# Antibody substitutions against the PKS1 carrier domain

The serine of an Asp-Ser-Leu motif, where carrier domains typically receive their phosphopantetheine arm, is the landmark of this site. The target is the carrier domain of the non-reducing polyketide synthase PKS1 from Zymoseptoria tritici, and the binder is an antibody Fv. All structures and binding effects here are model predictions, so experiments might show something different.

Target sequence: SDDVGDVSIARHIIAQEMGVDISEVTDDAELAEMGMDSLMSLTILGELREKTGIDLPGTFLMTNPTLVDIENALGMRP

Starting Fv: VH: EVQLVESGGGVVQPGRSLRLSCAASGFTFNDSYMHWVRQAPGRGLEWVAVIYKGRNIKHYVDSVKGRFTISRDNSKNTLYLQMNSLRAEDTAVYFCASVNANFNSAIDYWGQGTLVTVSS VL: DIQMTQSPSSLSASVGDRVTITCRASQSGYYLLNWYQQKPGKAPNLLIFAASNLQSGVPSRFSGSGSGTEFTLTISSLQPEDFAAYYCLQLTSSPSTFGQGTRLEIK

Structure prediction before any mutation:
């Protein structure tokens, strides 16, 4: 919904690094099918660490998590 | 057999432009990240630019931002570097290089380079 | 920007020696740290990818290790053909950066 309409910093970082429109980075997006690879995944994790201070495992994004999973891991979901 | 063949180097005066090309064969060009790396005579390697497999993400070393443009034509398996406002410090051998992020995620194929000399 | 600092800048060693080259990142990160060999007049050649993985076709006397900020390339028993320049490279933080290089000279 919503909601206050804010798109998390995680979704912005993912969209920017993958070169996709932010509108494609939805709750049900499948990052692997959108072109996520190991190099993008590590770059994104580095940017997430820099912006949030939270250190996710280096393999985290290659497990093909949902955007909701990523946000929960970063403490961004209410 | 993988081949990367650079062309377009030469001697030019400061302020002029050159366009480098890199013809690729022997691998799936469309799935690769493509890089330019340069090496001034007697000096170390300097990363210059990357263009992602999707063509719309590009990054540059600060010293060339606003002057160099990396691009690719996937239908011709060709990588380009447009170099404008050339300076003496741009003098180097320019290498075309590729990364397959689905395998080792490293630059693992290199061309033999093309020499660019910028001098009065 | 991430600085990659190699040491030593140059090194003289004898055939059979064990050689160690170090590359240090200016801050901790998720590095796919790669090592390259370059002989005069030639393009670089990949030796080690992702800090410790030996590239296919590279002799087993080469090995890599490290994580965080400190990475090491080791040649366990130096051979005459190992006379070359060596570079580390990180690709995961933009702009990508090479170390300044290590020139290995055979005594």
């Amino acid at each position: 919904s919503d909601d206050v309409g804010d798109v998390s910093i995680a979704r912005h970082i993912i969209a920017q690094e993958m070169g996709v429109d932010i509108s494609e980075v939805t709750d049900d997006a499948e990052l692997a099918e959108m072109g996520m690879d190991s190099l993008m995944s590590l770059t994104i994790l580095g940017e997430l660490r820099e912006k949030t201070g939270i250190d996710l495992p280096g393999t985290f994004l290659m497990t093909n998590p949902t955007l909701v999973d990523i946000e929960n891991a970063l403490g961004m979901r209410p | 057999e993988v081949q990367l063949v650079e062309s377009g180097g030469g001697v030019v005066q400061p302020g002029r432009s050159l366009r480098l090309s890199c013809a690729a064969s022997g691998f799936t060009f469309n799935d690769s990240y493509m890089h330019w790396v340069r090496q001034a005579p007697g000096r170390g390697l300097e990363w210059v630019a990357v263009i992602y497999k999707g063509r719309n993400i590009k990054h540059y070393v600060d010293s060339v931002k606003g002057r160099f443009t990396i691009s690719r034509d996937n239908s011709k398996n060709t990588l380009y570097l447009q170099m404008n406002s050339l300076r003496a410090e741009d003098t180097a051998v320019y290498f075309c290089a590729s990364v397959n992020a689905n395998f080792n995620s490293a630059i693992d194929y290199w061309g033999q380079g093309t020499l660019v000399t910028v001098s009065s | 920007d991430i600085q990659m600092t190699q040491s030593p800048s140059s090194l003289s060693a004898s055939v059979g020696d064990r050689v160690t080259i170090t590359c240090r990142a200016s801050q901790s990160g998720y590095y796919l740290l790669n090592w390259y060999q370059q002989k005069p007049g030639k393009a670089p050649n990949l030796l080690i990818f992702a800090a410790s993985n030996l590239q296919s076709g590279v002799p087993s006397r080469f090995s890599g290790s490290g994580s965080g900020t400190e990475f090491t390339l080791t040649i366990s028993s130096l051979q005459p053909e190992d006379f070359a320049a060596y570079y580390c490279l990180q690709l995961t933080s933009s702009p990508s950066t090479f170390g300044q290089g290590t020139r290995l000279e055979i005594k």

Binder residues are marked heavy or light and numbered sequentially along each chain; unmarked residues belong to the target. Each step alters the parent, meaning the best design so far.

At the outset, the heavy chain meets Asp37, Ser38 and the region around Glu17, while the light chain lies along the helix running from Leu39 to Arg49.

## Step 1: heavy Asn100Gln

Q: What is the net effect of heavy Asn100Gln on binding?

A: A net loss is predicted. Neither amide at this CDR-H3 position keeps in contact with the target, so the contacts do not explain the loss. The starting design remains the parent.

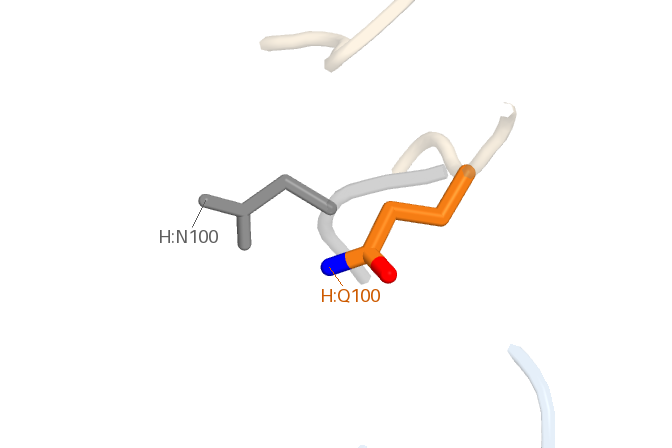
Heavy Asn100Gln, with the old binder laid onto the new pose, shows the old side chain in gray and the new in orange; target residues, blue in close-ups, are too distant to appear. Each close-up shows one of several predicted models, with close polar atoms joined by dashes; the text follows the consensus of the predictions, so the two can differ.

## Step 2: heavy Phe29Val/Asn104Pro and light Ser93Arg

Q: How do these substitutions affect affinity for the target?

A: Predicted affinity increases, and the variant becomes the parent. None of the replaced residues had a lasting target contact, and heavy Val29 still has none. Heavy Pro104 now rests against Leu39. Light Arg93 reaches from CDR-L3 to Gly46 and Glu47, hydrogen-bonding to the Gly46 backbone and forming a salt bridge with Glu50. Heavy Arg55 also picks up the Met18 backbone and Met40. Covering a leucine and pairing charges could both help, but no substitution can be credited alone.

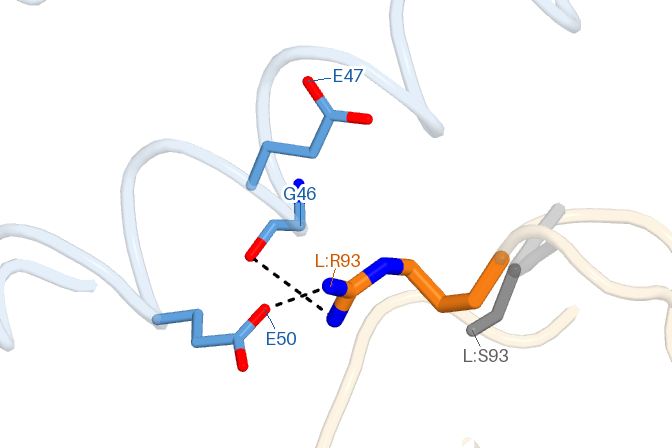
Light Ser93Arg is shown with Gly46, Glu47 and Glu50.

## Step 3: heavy Arg55Ser/Ile57Lys and light Thr92Ser

Q: What outcome do you predict for complex formation?

A: It is predicted to be disfavoured, so the parent stays. In CDR-H2, heavy Ser55 loses arginine's contact with Met40 and its hydrogen bonds to the Met18 and Met34 backbones. Heavy Lys57 trades isoleucine's packing against Met18 and Gly19 for contact with Glu17 and a bond to the Gln16 backbone. Light Ser92 keeps its backbone bond to Thr43 but lets go of Leu42. Reduced nonpolar contact may contribute to the loss.

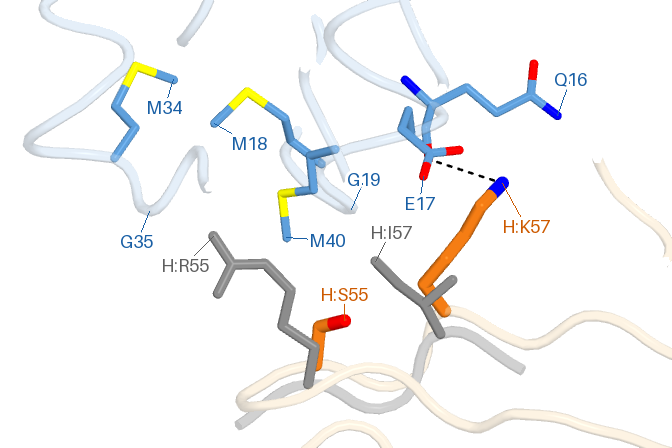
Heavy Arg55Ser/Ile57Lys is shown with Gln16, Glu17, Met18, Gly19, Met34 and Met40.

## Step 4: heavy Asn30Ser and light Pro95Lys

Q: What is the net effect of this pair on binding?

A: A net gain is predicted, and both are carried forward. Neither position holds a target contact before or after, but the pose shifts. Light Leu32 and Leu91 gain contact with Leu39, heavy Arg55 bonds to the Glu17 backbone, and heavy Tyr52 releases Glu17 and Met40. The benefit appears indirect, perhaps because removing a proline lets CDR-L3 settle differently.

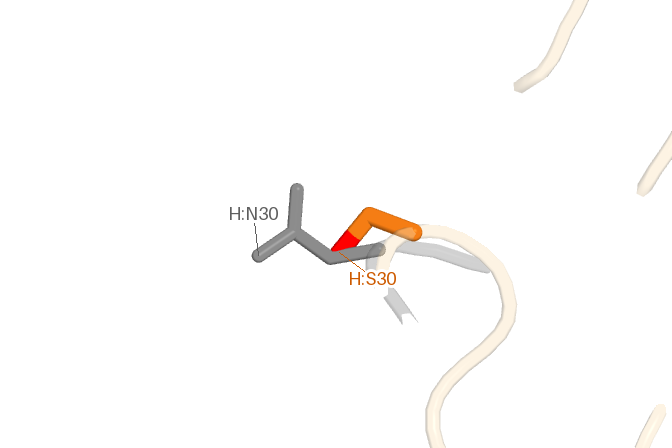
Heavy Asn30Ser is shown, with no target residue near enough to draw.

## Step 5: heavy Tyr33His and light Tyr31Val

Q: How do these substitutions affect affinity?

A: Predicted affinity falls sharply, and the variant, which has no dependable pose, is dropped. In the parent, heavy Tyr33 of CDR-H1 hydrogen-bonds to Asp37 and lies against Asp37 and Leu39, whereas light Tyr31 only grazes Leu42. Histidine's shorter reach is a plausible cause, though the pair is not separated.

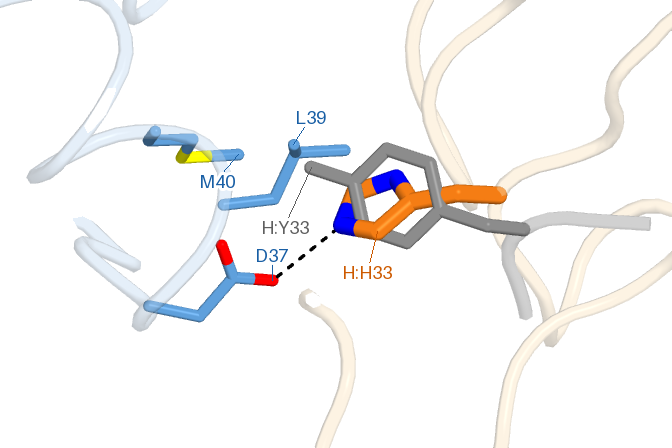
Heavy Tyr33His is shown with Asp37, Leu39 and Met40.

## Step 6: light Ser28Gly/Tyr30Lys/Leu91Ala

Q: What do you expect for complex formation?

A: It is predicted to be strongly disfavoured, with no reliable placement, and the parent stays. Light Tyr30 of CDR-L1 normally lies across Leu42, Leu45, Gly46, Arg49 and Gly58, hydrogen-bonding to Asp55 and the Leu56 backbone. Lysine lacks that flat surface and would bring positive charge near Arg49. Alanine also shortens light Leu91, which covers Leu39, while light Ser28 merely brushes Arg49. The loss may be shared among them.

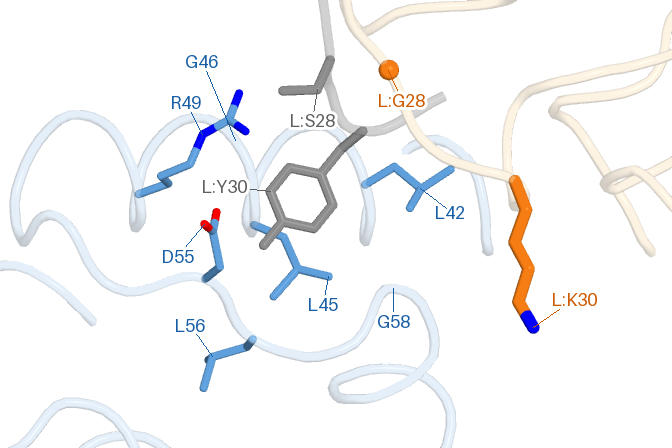
Light Ser28Gly/Tyr30Lys, laid onto the parent's pose, is shown with Leu42, Leu45, Arg49, Asp55 and Leu56.

## Step 7: heavy Val99Ala/Ser105Asn and light Leu91Pro

Q: What is the net effect on binding?

A: A large net loss is predicted, the pose becomes uncertain, and nothing is kept. Heavy Val99 and light Leu91 both touch Leu39 in the parent, and heavy Ser105 sits at the edge of Ser38. Alanine and proline probably thin the hydrophobic cover around Leu39, although asparagine could also crowd Ser38.

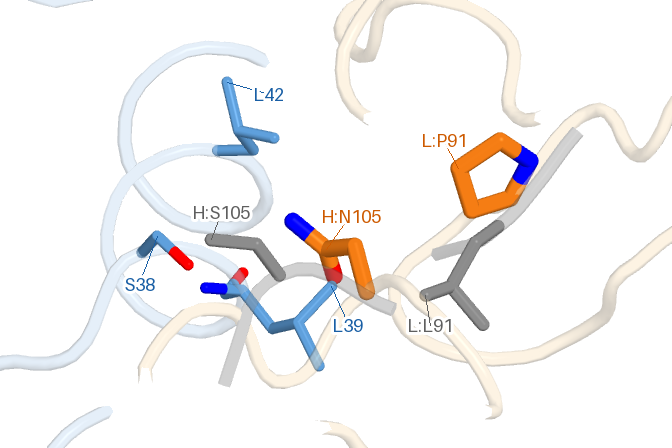
Heavy Ser105Asn and light Leu91Pro, laid onto the parent's pose, are shown with Ser38, Leu39 and Leu42.

## Step 8: heavy Val29Ile and light Arg93Ser

Q: How does this pair affect affinity?

A: No discernible effect is predicted, and the parent is retained. Heavy position 29 stays out of contact. In the parent's current pose, light Arg93 forms a salt bridge and a backbone hydrogen bond with Glu17, and touches Leu39 and Met40. Serine keeps that packing and hydrogen-bonds to Glu17 and Thr43. Heavy Tyr52 regains Glu17 and Met40 as heavy Arg55 releases Glu17. These exchanges may offset the lost salt bridge.

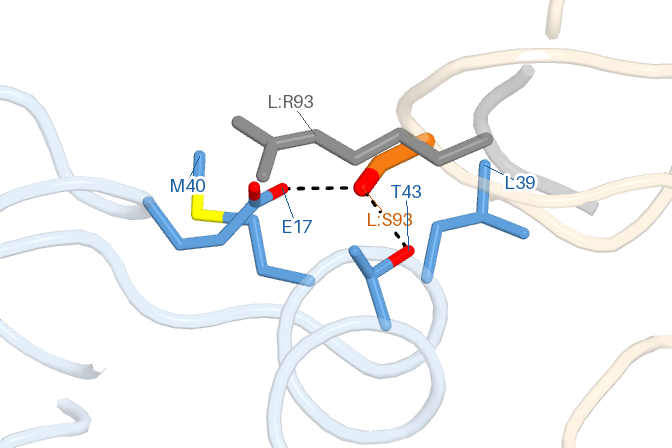
Light Arg93Ser is shown with Glu17, Leu39, Met40 and Thr43.

## Step 9: light Tyr30Asp/Tyr31Asn/Thr92Ser

Q: What outcome do you predict for complex formation?

A: It is predicted to be heavily disfavoured, without a credible pose, and the variant is discarded. Light Tyr31 and Thr92 only skim Leu42 and Leu39, respectively, so suspicion falls on light Tyr30, without proof. Aspartate cannot cover the Leu42 and Leu45 surface and could be repelled by Asp55.

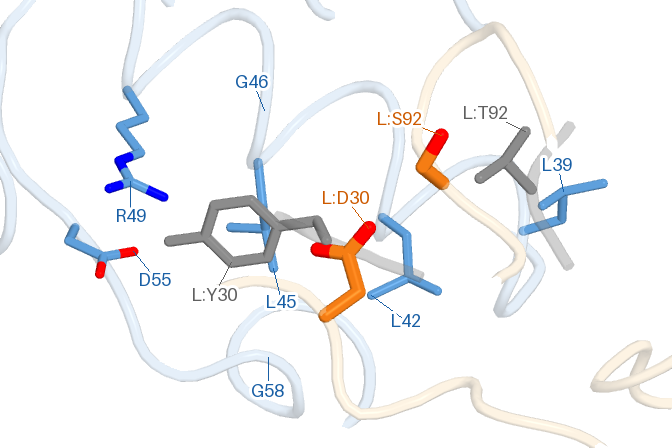
Light Tyr30Asp/Thr92Ser is shown with Leu39, Leu42, Leu45, Arg49 and Asp55.

## Step 10: heavy Ile107Thr

Q: What is the net effect of heavy Ile107Thr on binding?

A: No net effect is predicted, so the parent stands. Neither residue engages the target, which may be why this CDR-H3 position tolerates a smaller, polar side chain. Heavy Phe103 gains a backbone hydrogen bond to Ser38 without evident benefit.

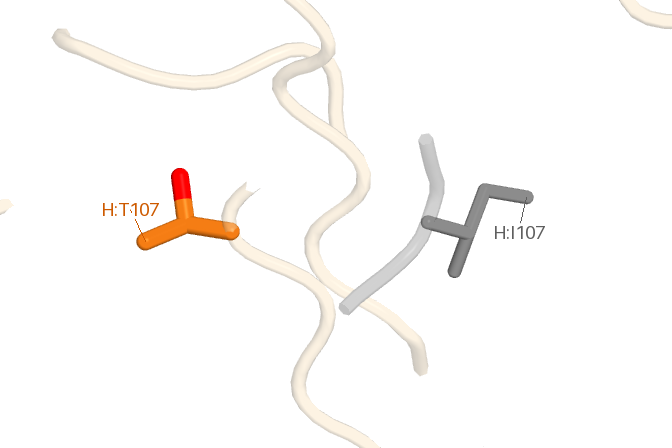
Heavy Ile107Thr is shown with the old binder laid onto the new pose and no target residue within drawing range.

## Step 11: heavy Tyr33Trp/Arg55Tyr and light Tyr30Phe

Q: How do these substitutions affect affinity?

A: Predicted affinity drops steeply, no trustworthy pose emerges, and the parent stays. Heavy Trp33 lacks tyrosine's hydroxyl for Asp37, and light Phe30 lacks one for Asp55 and Leu56. Heavy Tyr55 replaces the arginine that bonds to the Glu17 backbone. Aromatic rings alone seem insufficient, though the costliest change is unknown.

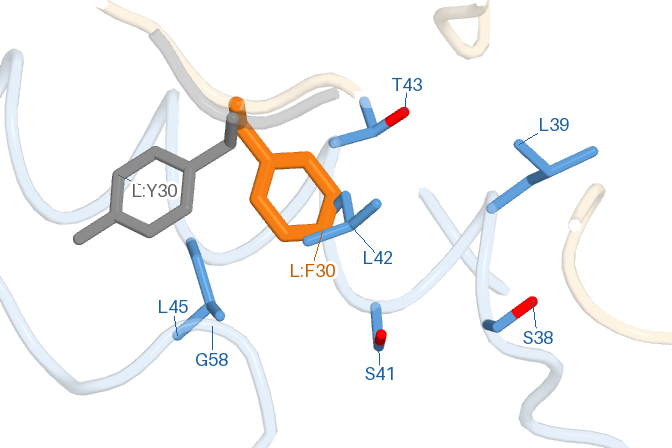
Light Tyr30Phe, laid onto the parent's pose, is shown with Leu39, Leu42, Leu45 and Gly58.

## Step 12: heavy Asp108Ala

Q: What do you expect for complex formation?

A: It is predicted to be strongly disfavoured, with the pose unresolved, and aspartate is kept. Heavy Asp108 has no persistent target contact, so the interface offers no explanation. It sits at the base of CDR-H3 and may support that loop's shape.

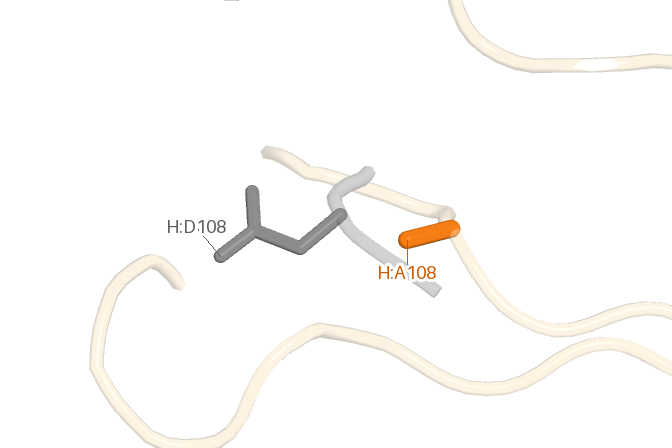
Heavy Asp108Ala is shown, with no target residue close enough to appear.

## Step 13: heavy Lys53Asn

Q: What is the net effect of heavy Lys53Asn on binding?

A: A large net loss is predicted, and lysine stays. Heavy Lys53 in CDR-H2 forms a salt bridge with Asp37, while the shorter, neutral asparagine makes no lasting contact. Because this substitution comes alone, it is good evidence that the charge pair matters.

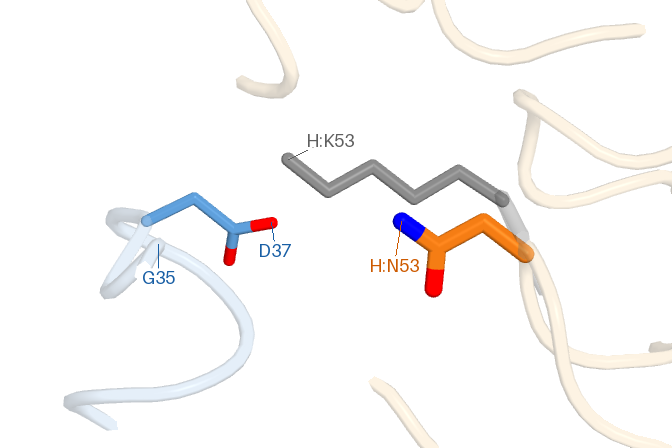
Heavy Lys53Asn is shown with Gly35 and Asp37.

## Step 14: light Arg93Val

Q: How does light Arg93Val affect affinity?

A: Predicted affinity decreases, and the parent is unchanged. Valine touches Leu39 and Thr43 and bonds to Thr43 through its backbone, but gives up Glu17 and Met40. Heavy Tyr52 picks up both, and heavy Arg55 moves to the Met18 backbone, apparently without compensating. Unlike arginine or serine, valine's side chain cannot hydrogen-bond to Glu17, which may explain the loss.

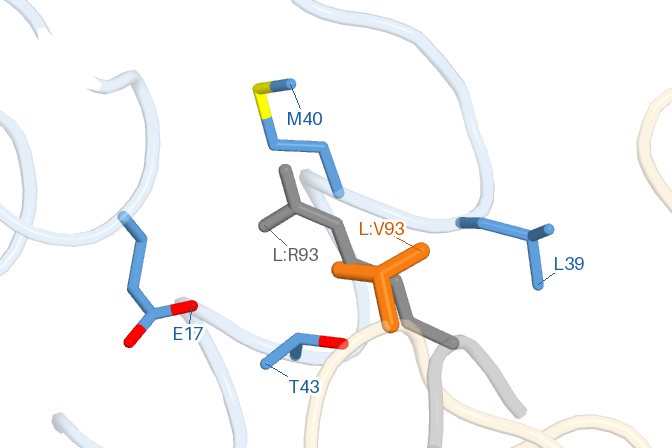
Light Arg93Val is shown with Glu17, Leu39, Met40 and Thr43.

## Step 15: light Arg93Ser

Q: What outcome do you predict for complex formation?

A: It is predicted to be essentially unaffected, and arginine stays. Serine again hydrogen-bonds to Glu17 and Thr43 and touches Leu39, while heavy Tyr52 takes up Glu17 and Met40. Tested alone, it suggests that this position needs a polar partner for Glu17 more than a positive charge.

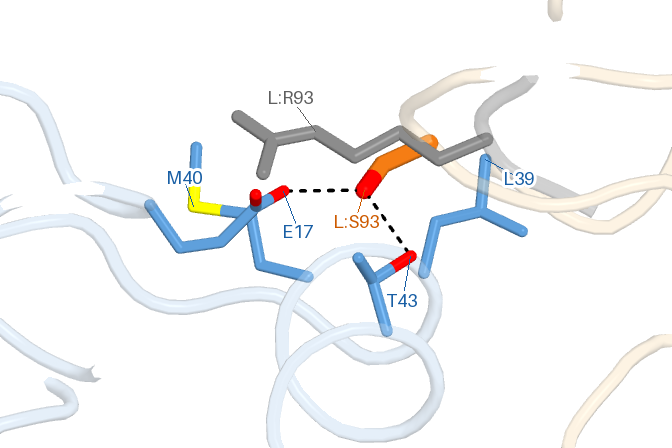
Light Arg93Ser is shown on its own with Glu17, Leu39, Met40 and Thr43.

## Step 16: light Ser28Thr/Gly29Ser

Q: What is the net effect of this pair on binding?

A: A large net loss is predicted, with no convincing pose, and both are dropped. The original residues make only glancing contact with Arg49, too little to explain the result. Added bulk or lost glycine flexibility might displace the neighbouring light Tyr30.

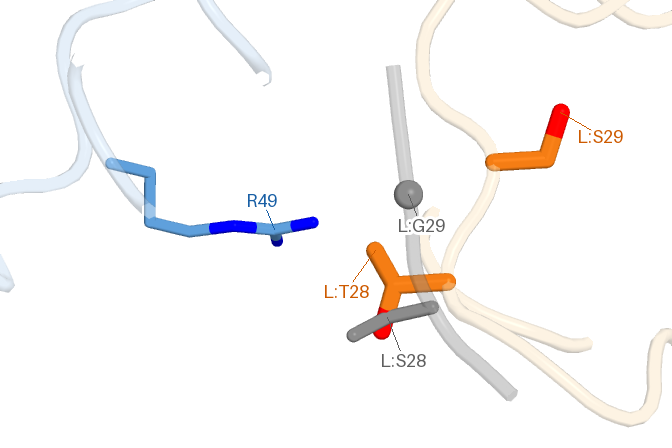
Light Ser28Thr/Gly29Ser, laid onto the parent's pose, is shown with Arg49.

## Step 17: heavy Asn100Gln

Q: How does heavy Asn100Gln affect the affinity of the current parent?

A: Predicted affinity increases, and the variant becomes the parent. Glutamine itself still makes no sustained contact, but heavy Asn102 now lies against Asp37 and hydrogen-bonds through its backbone to Ser38, suggesting a reshaped CDR-H3. The same substitution was unfavourable in step 1, so its effect seems to depend on the surrounding sequence and pose.

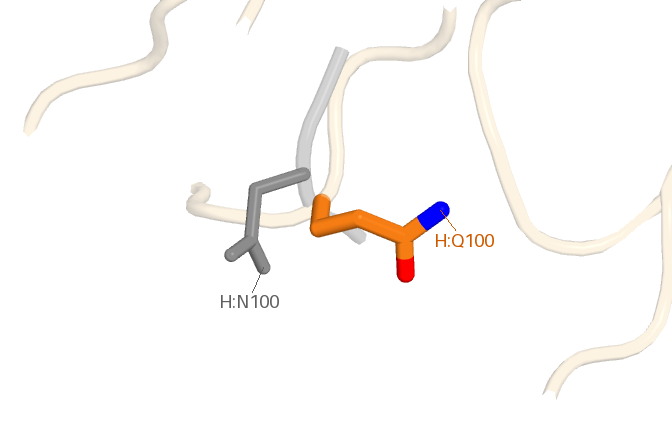
Heavy Asn100Gln is shown in the current parent, with no target residue near enough to draw.

## The resulting design

The best design carries heavy Phe29Val/Asn30Ser/Asn100Gln/Asn104Pro and light Ser93Arg/Pro95Lys. It is predicted to bind far better than the starting Fv, with a confidently modelled interface.

Final Fv: VH: EVQLVESGGGVVQPGRSLRLSCAASGFTVSDSYMHWVRQAPGRGLEWVAVIYKGRNIKHYVDSVKGRFTISRDNSKNTLYLQMNSLRAEDTAVYFCASVQANFPSAIDYWGQGTLVTVSS VL: DIQMTQSPSSLSASVGDRVTITCRASQSGYYLLNWYQQKPGKAPNLLIFAASNLQSGVPSRFSGSGSGTEFTLTISSLQPEDFAAYYCLQLTRSKSTFGQGTRLEIK

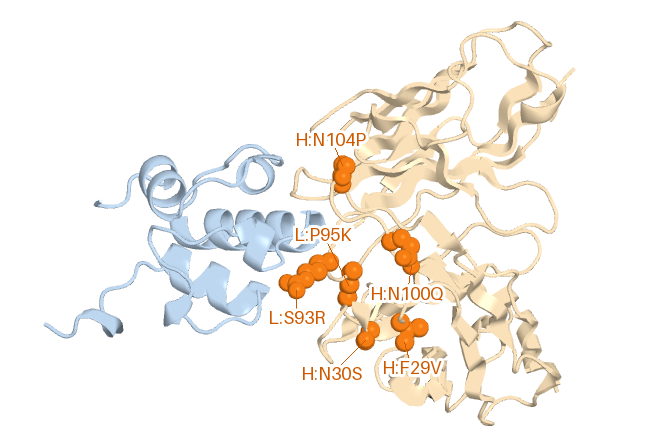
The whole final complex shows the target in pale blue, the binder in pale orange and side chains that differ from the start as orange spheres.

## What this target wants from a binder

Around Asp37 and Ser38, the predictions favour a positive charge and well-placed hydrogen bonds. Heavy Lys53 supplies the salt bridge, and heavy Tyr33 adds a hydroxyl and a ring. CDR-H3 bonds to Ser38 through heavy Asn102 and Ser105, while heavy Phe103 covers Met36, Asp37 and Met62.

Along the helix, they favour hydrophobic cover: light Leu91 against Leu39, light Leu32 against Leu42, and light Tyr30 across Leu42 and Leu45, bonded to the Leu56 backbone. Near Glu17, they favour hydrogen-bond donors, with arginine at heavy position 55 and arginine or serine at light position 93.

The predictions argue against heavy Lys53Asn, heavy Asp108Ala and light Arg93Val, each tested alone. Replacing heavy Tyr33, light Tyr30 or light Leu91, or enlarging light Ser28 and Gly29, also looks risky, although that evidence comes only from combined substitutions. Residues that never touch the target deserve care too, since changing them can move the prediction in either direction.